# Designing a minibinder for a Saccharothrix acetyltransferase

The target is an acetyltransferase from Saccharothrix sp. ALI-22-I.

Target sequence: MHRASRASWVRATPGDGVLHVAGTAGIVGHRSVHPGDVARQCDTALDDIATLLGPANTVRYGLTTPLHPIHLRSIKVYVRHAHDLPAVRTRCATAFSPQADVVSVVSDICRRELLVEIEGIVPVPAP

Starting binder: QEATLFLMLRGELRKVEILSISRDSARVRDEEGNEWLLEGLSAMVIKALIDAQREPGRIYVVQLNPDSERASRLVPPVDR

In silico complex, binder last:
């Protein structure tokens, strides 16, 4: 499956790189939030992405350009229940670039109370 | 056995099977027998397609943007 982790740098080609945003979910600290509420869990996961890409963190990644969720170009979304796919897709369509590729998968998630988890890639120039 | 895979094309979901996967491209066939070449795929999308081949019972939905330049129907020569 996958582990919750911070964003990481992966060089795709010489002079080019990617920033991988590992799975974000409705978790604050060690606690899941909004049990049973996929919409609010999705909002929390999106807020987590914005925080990971924010200026306080991009300096630590060695980036000179501020980032935002709209900079994700490839996104993978884990959704526990197929009936939640439309609500999650609607929120992702609002939060991410219309140029982003999105893969959604109906799958178990590491914590049973989590209904949605989001990960993605930002293409960035290598330092 | 593999997952159920859907490709979102022009606002419509098409159930597809994976024919082959390359470094940044993939060929798929829909239920009408049309073959599609998917190009310019990120490592994340490629991994998801590979995972879909090995994860029976799961549902994947892939949306490539803009799909008009990323998914091309492969039209064989007219066969009479």

All structures and outcomes here are computed, not measured, with each effect judged by comparing predicted interfaces.

## The binder's strand 5 and helix 1

What does R58K do to the starting design, the initial parent? Arg58, on the binder's strand 5, lies against target Ser107 and hydrogen-bonds to it.

Prediction: Affinity rises in the model, and this candidate becomes the parent. Lys58 still rests on target Ser107, though without the hydrogen bond in this structure. Its slimmer tip may fit here more easily while keeping the positive charge.

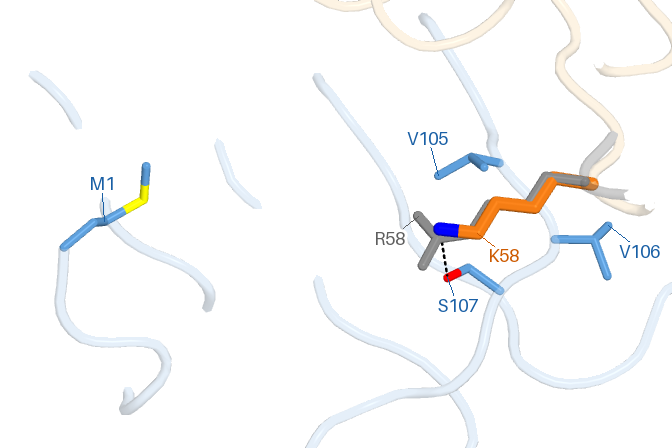
R58K near target Val105, Val106 and Ser107, with the old side chain in gray, the new one in orange and target residues in blue. The close-ups each come from a single predicted structure, whose polar contacts are dashed; a bond that most other predictions lack is treated as absent in the text.

How does V45I/N65S compare? Val45, in the binder's helix 1, touches target Val103. Binder loop residue Asn65 lies along target Pro98, Gln99 and Ala100, hydrogen-bonding to the Ala100 backbone and, through its own backbone, to Asp101.

Prediction: The candidate is more likely to bind, by the model, and both mutations are carried forward. Ile45 reaches target Asp101 as well as Val103, while Ser65 keeps only the Gln99 contact and the backbone bond to Asp101. Extra nonpolar bulk on the helix or a less crowded loop could be responsible.

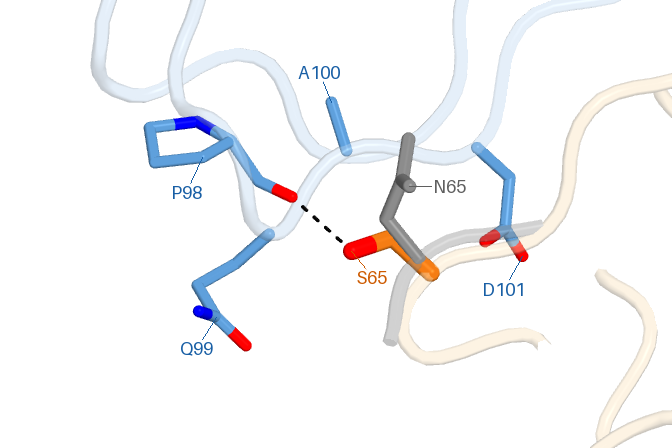
N65S beside target Pro98, Gln99, Ala100 and Asp101.

What happens with I46L/I59P? Binder Ile46, in helix 1, has no lasting contact with the target. Ile59, on strand 5, leans on target Val106 and pairs with it backbone to backbone.

Prediction: Modelled affinity falls sharply, so the parent stays. Leu46 also stays clear of the target, and Pro59 retains both interactions with target Val106. Proline lacks an amide hydrogen and suits strands poorly, making it the likelier cause, but the contacts do not show this and neither mutation is tested alone.

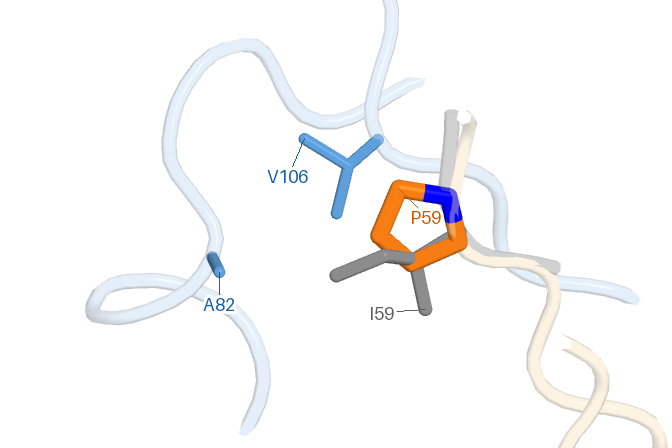
I59P with target Ala82 and Val106.

What is the effect of Y60A/L64I? The binder's Tyr60, on strand 5, covers target Val105, and its Leu64, in the following loop, sits against target Asp101.

Prediction: This pair is far less likely to bind, by the model, and is dropped. Ala60 only grazes target Ser104 and Val105, and Ile64 hardly reaches Asp101, although binder Met44 gains contact with target Val103. Removing the ring probably uncovers nonpolar surface, but the change at 64 may contribute too.

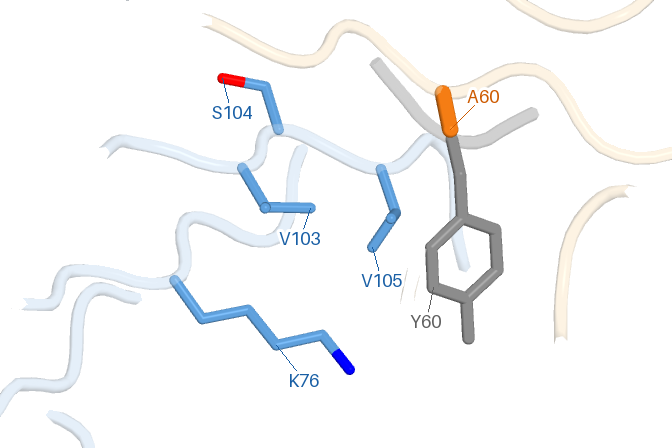
Y60A with target Lys76, Val103, Ser104 and Val105.

## Around target Ser107 and Asp101, and an outlying binder loop

Does the reversal K58R change anything? In the present parent, binder Lys58 both touches target Ser107 and hydrogen-bonds to it.

Prediction: Computed affinity drops steeply, and lysine stays. Arg58 merely brushes target Val105 and Ser107, with no hydrogen bond. This agrees with the first comparison and suggests that arginine's broad tip fits less well despite its equal charge.

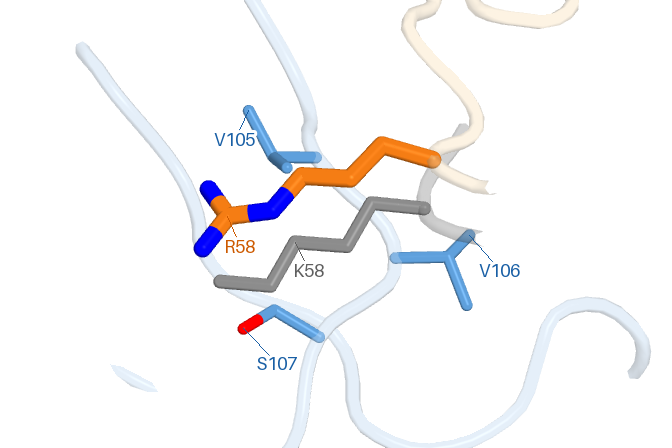
K58R beside target Val105, Val106 and Ser107.

What about K58Q, which puts a neutral amide in place of the binder lysine bonded to target Ser107?

Prediction: The candidate is less likely to bind, by the model, and is set aside. Gln58 settles on target Val105 and loses Ser107. The shorter side chain may lack the reach to hold that serine as lysine does.

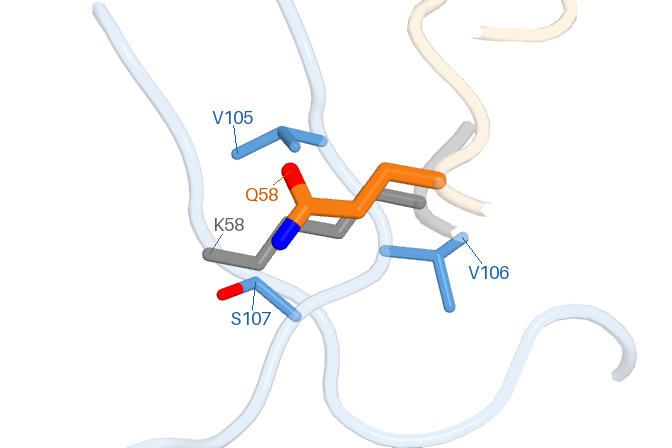
K58Q beside target Val105, Val106 and Ser107.

How does L64Y fare? It places an aromatic ring in the binder loop where Leu64 meets target Asp101.

Prediction: A large fall in predicted affinity leaves the parent in place. Tyr64 makes only glancing contact with target Asp101, as Ile64 did. Leucine's particular shape may help seat this loop, with a ring or an earlier branch fitting less well.

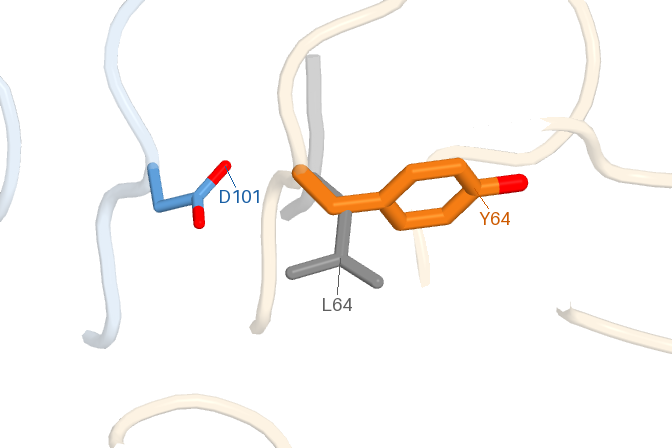
L64Y next to target Asp101.

What follows from L74P? Leu74 lies in a binder loop and has no steady contact with the target.

Prediction: Modelled affinity rises, and this candidate is the new parent. Pro74 does not engage the target either, so contacts do not explain the gain. Proline restricts the backbone and might steady the loop.

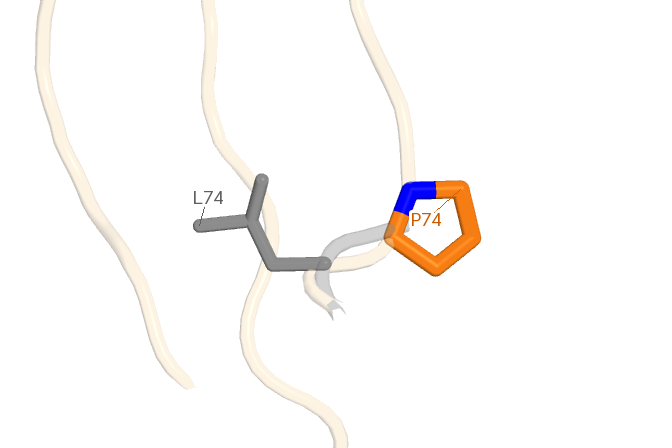
L74P, with the old binder laid onto the new pose and no target residue close enough to draw.

Does I45L matter? In this parent, Ile45 on the binder's helix 1 rests against target Asp101.

Prediction: Computed affinity is about the same, and isoleucine is retained. Leu45 keeps that contact, while binder Asp51 gains a salt bridge to target Lys76 and binder Met44 loses touch with target Asp101. These similarly sized side chains appear to serve equally well.

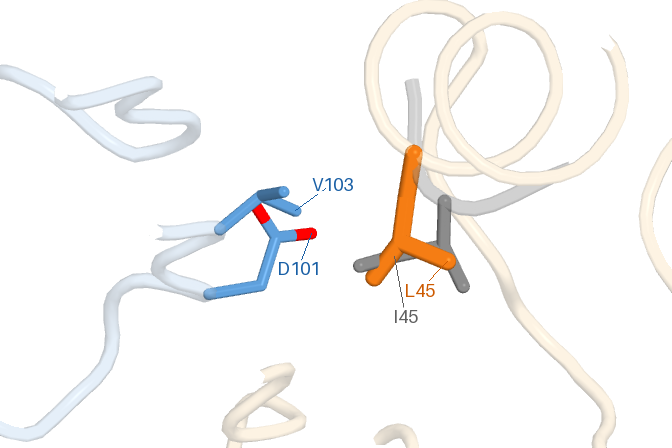
I45L with target Asp101 and Val103.

What does K58W do? It exchanges the binder's flexible lysine, bonded to target Ser107, for a large, rigid ring system.

Prediction: Binding becomes far less likely, by the model, so Lys58 remains. Trp58 lies on target Val105 and Ser107 without the hydrogen bond, and binder Tyr60 loses contact with target Val103. Together with arginine and glutamine, this suggests that neither bulk, charge nor polarity alone replaces lysine's slender, charged chain.

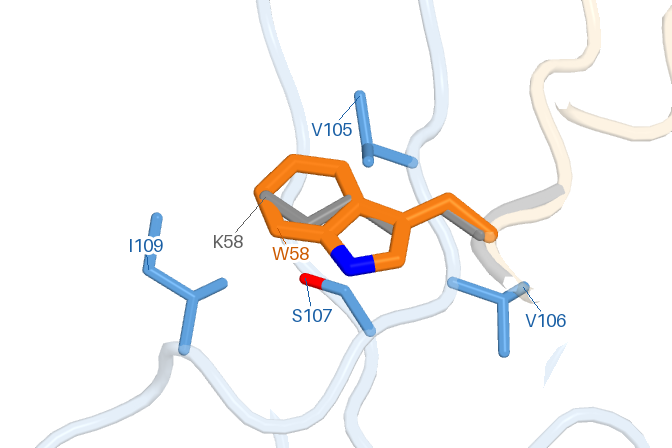
K58W with target Val105, Val106, Ser107 and Ile109.

## The binder's helices and the strand pairing

How does M44Q/V61L perform? Binder Met44, in helix 1, spreads over target Ser74, Ile75, Asp101 and Val103. Binder Val61, on strand 5, touches target Arg89 and pairs with the backbone of Ser104.

Prediction: Modelled affinity barely moves, and the parent is kept. Gln44 still touches target Ser74 and Val103 and hydrogen-bonds to Asp101 and the Ile75 backbone. Leu61 preserves valine's contacts, but binder Ser65 loses its backbone bond to target Asp101. The new polar interactions may roughly offset what is lost.

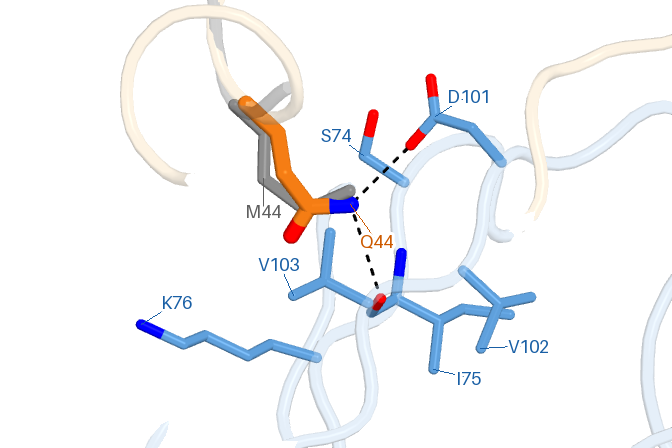
M44Q with target Ser74, Ile75, Lys76, Asp101, Val102 and Val103.

What comes of A71L? Ala71 sits in the binder's helix 2, with no persistent target contact.

Prediction: The candidate is about as likely to bind, by the model, and is not adopted. Leu71 finds no target contact either, so its added bulk presumably has nothing to offer the interface.

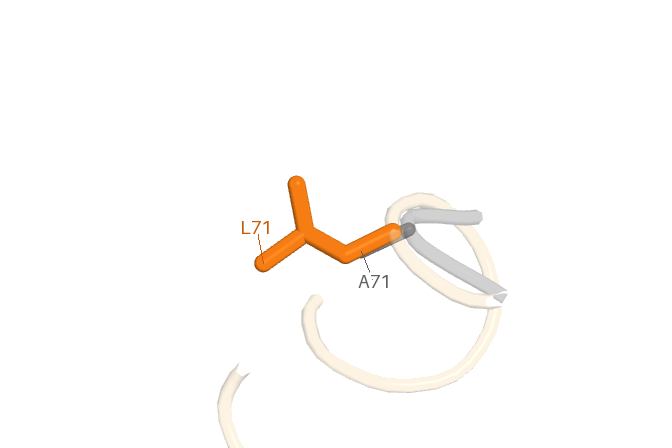
A71L, with no target residue near enough to draw.

What happens when M44S/S65G shortens two binder side chains? Met44 contacts target Ser74, Ile75, Asp101 and Val103, while Ser65 bonds to Asp101 through its backbone.

Prediction: There is no clear change in computed affinity, and the parent stands. Ser44 trades methionine's packing for a hydrogen bond to target Ser74, and Gly65 keeps the backbone bond, which needs no side chain. Methionine's broad contact seems dispensable, at least in this pairing.

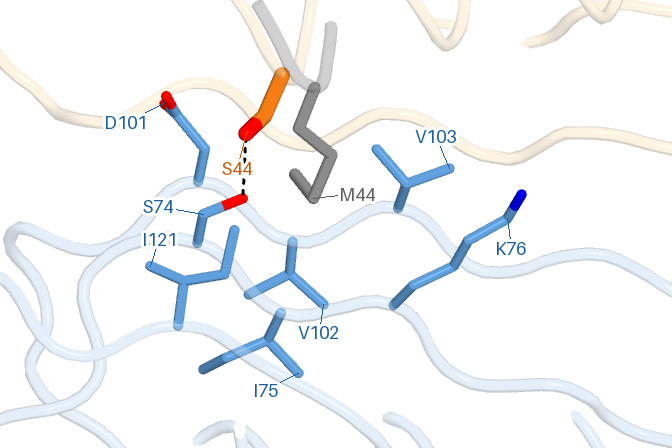
M44S with target Ser74, Ile75, Lys76, Asp101, Val102, Val103 and Ile121.

What is the result of V61G? It removes the binder side chain that touches target Arg89, at a position paired with the backbone of target Ser104.

Prediction: Modelled affinity falls a long way, and valine is kept. Gly61 still bonds to target Ser104, but the Arg89 contact disappears and binder Val62 comes away from target Val103. Since leucine was tolerated alongside M44Q, this position probably needs an aliphatic side chain to pack and keep the strand firm.

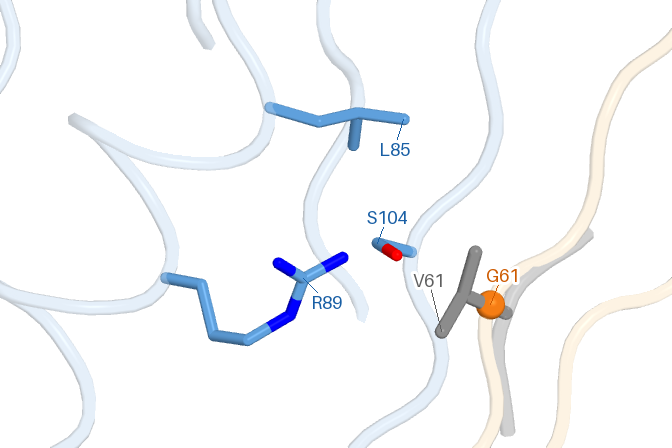
V61G with target Leu85, Arg89 and Ser104.

How does Q63D compare? Gln63, on the binder's strand 5, pairs with target Val102 through backbone hydrogen bonding.

Prediction: Computed affinity holds roughly level, so the mutation is not carried forward. Asp63 keeps the pairing and forms a salt bridge with target Arg89, and binder Ser65 gains a hydrogen bond to target Asp101. The cost of stripping water from charged groups may cancel the benefit.

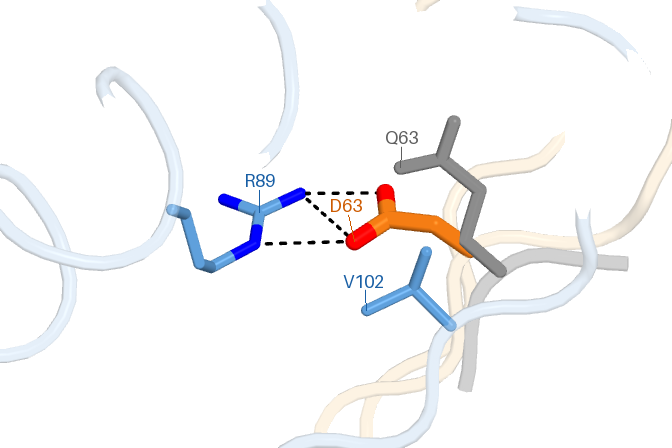
Q63D with target Arg89 and Val102.

What does I59L change? Binder Ile59 meets target Val106 through both its side chain and its backbone.

Prediction: By the model, binding is about equally likely, and Ile59 stays. Leu59 preserves both interactions, although binder Lys58 loses its hydrogen bond to target Ser107. Either aliphatic shape seems to suit the target's valine, and that bond alone probably does not explain lysine's advantage.

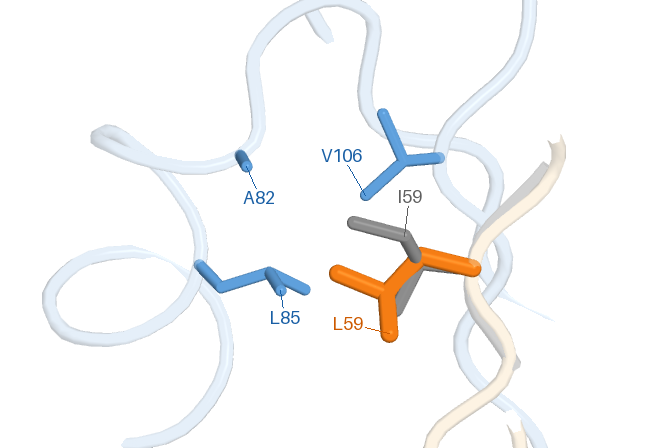
I59L with target Ala82, Leu85 and Val106.

How does V62M/S65F fare? Val62, on the binder's strand 5, sits against target Val103, and binder Ser65 makes its backbone bond to target Asp101.

Prediction: The pair is much less likely to bind, by the model, and is discarded. Met62 still touches target Val103, and Phe65 keeps the backbone bond and meets Gln99. However, binder Pro66 loses target Pro98 and Gln99, and binder Lys58 loses its bond to target Ser107. The added bulk may displace the loop, but either mutation could be responsible.

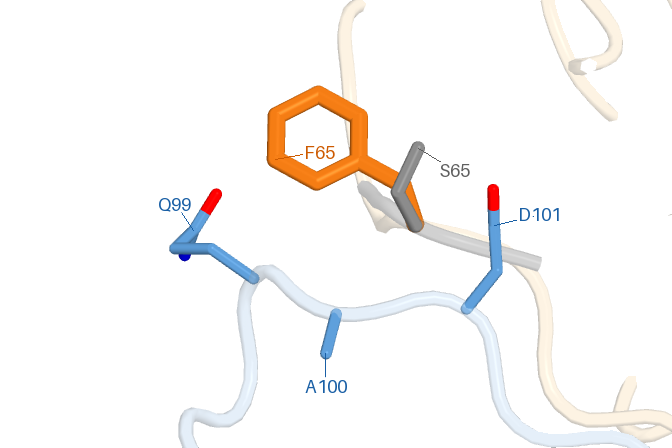
S65F with target Gln99, Ala100 and Asp101.

## The resulting interface

The best design overall carries V45I/R58K/N65S/L74P. Its predicted affinity is far above that of the starting binder, and the model is confident in its interface.

Final binder: QEATLFLMLRGELRKVEILSISRDSARVRDEEGNEWLLEGLSAMIIKALIDAQREPGKIYVVQLSPDSERASRPVPPVDR

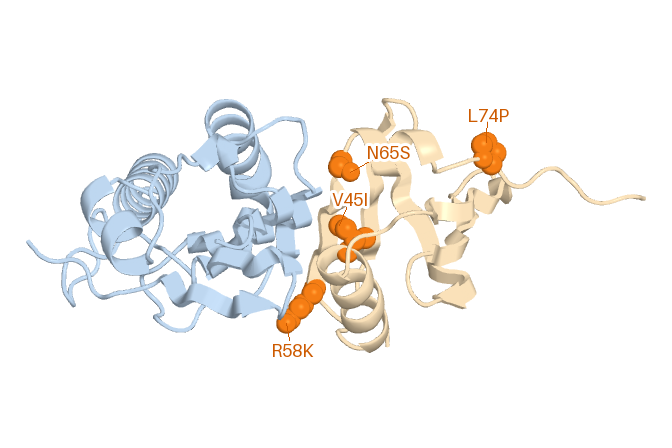
The final complex, with the target in pale blue, the binder in pale orange and side chains that differ from the start as orange spheres.

The predictions favor a binder strand laid along the target's strand, with the backbones of binder residues 59, 61 and 63 paired to target Val106, Ser104 and Val102. On the binder, they favor lysine at 58 beside target Ser107, isoleucine or leucine at 59 against Val106, and an aliphatic side chain at 61 against Arg89. Binder Tyr60 and Val62 cover target Val105 and Val103 and are worth keeping, though each was changed only as part of a pair.

Near target Asp101, the model favors binder leucine at 64, isoleucine or leucine at 45, and a small residue at 65, with binder Pro66 resting on target Pro98 and Gln99. Away from the interface, it prefers proline at binder position 74. Binder position 44 appears to accept polar residues, and extra salt bridges bring no clear predicted gain.

The predictions argue against arginine, glutamine or tryptophan at binder position 58, glycine at 61 and tyrosine at 64. Proline at 59, alanine at 60, methionine at 62, isoleucine at 64 and phenylalanine at 65 are also suspect, on the weaker evidence of paired mutations.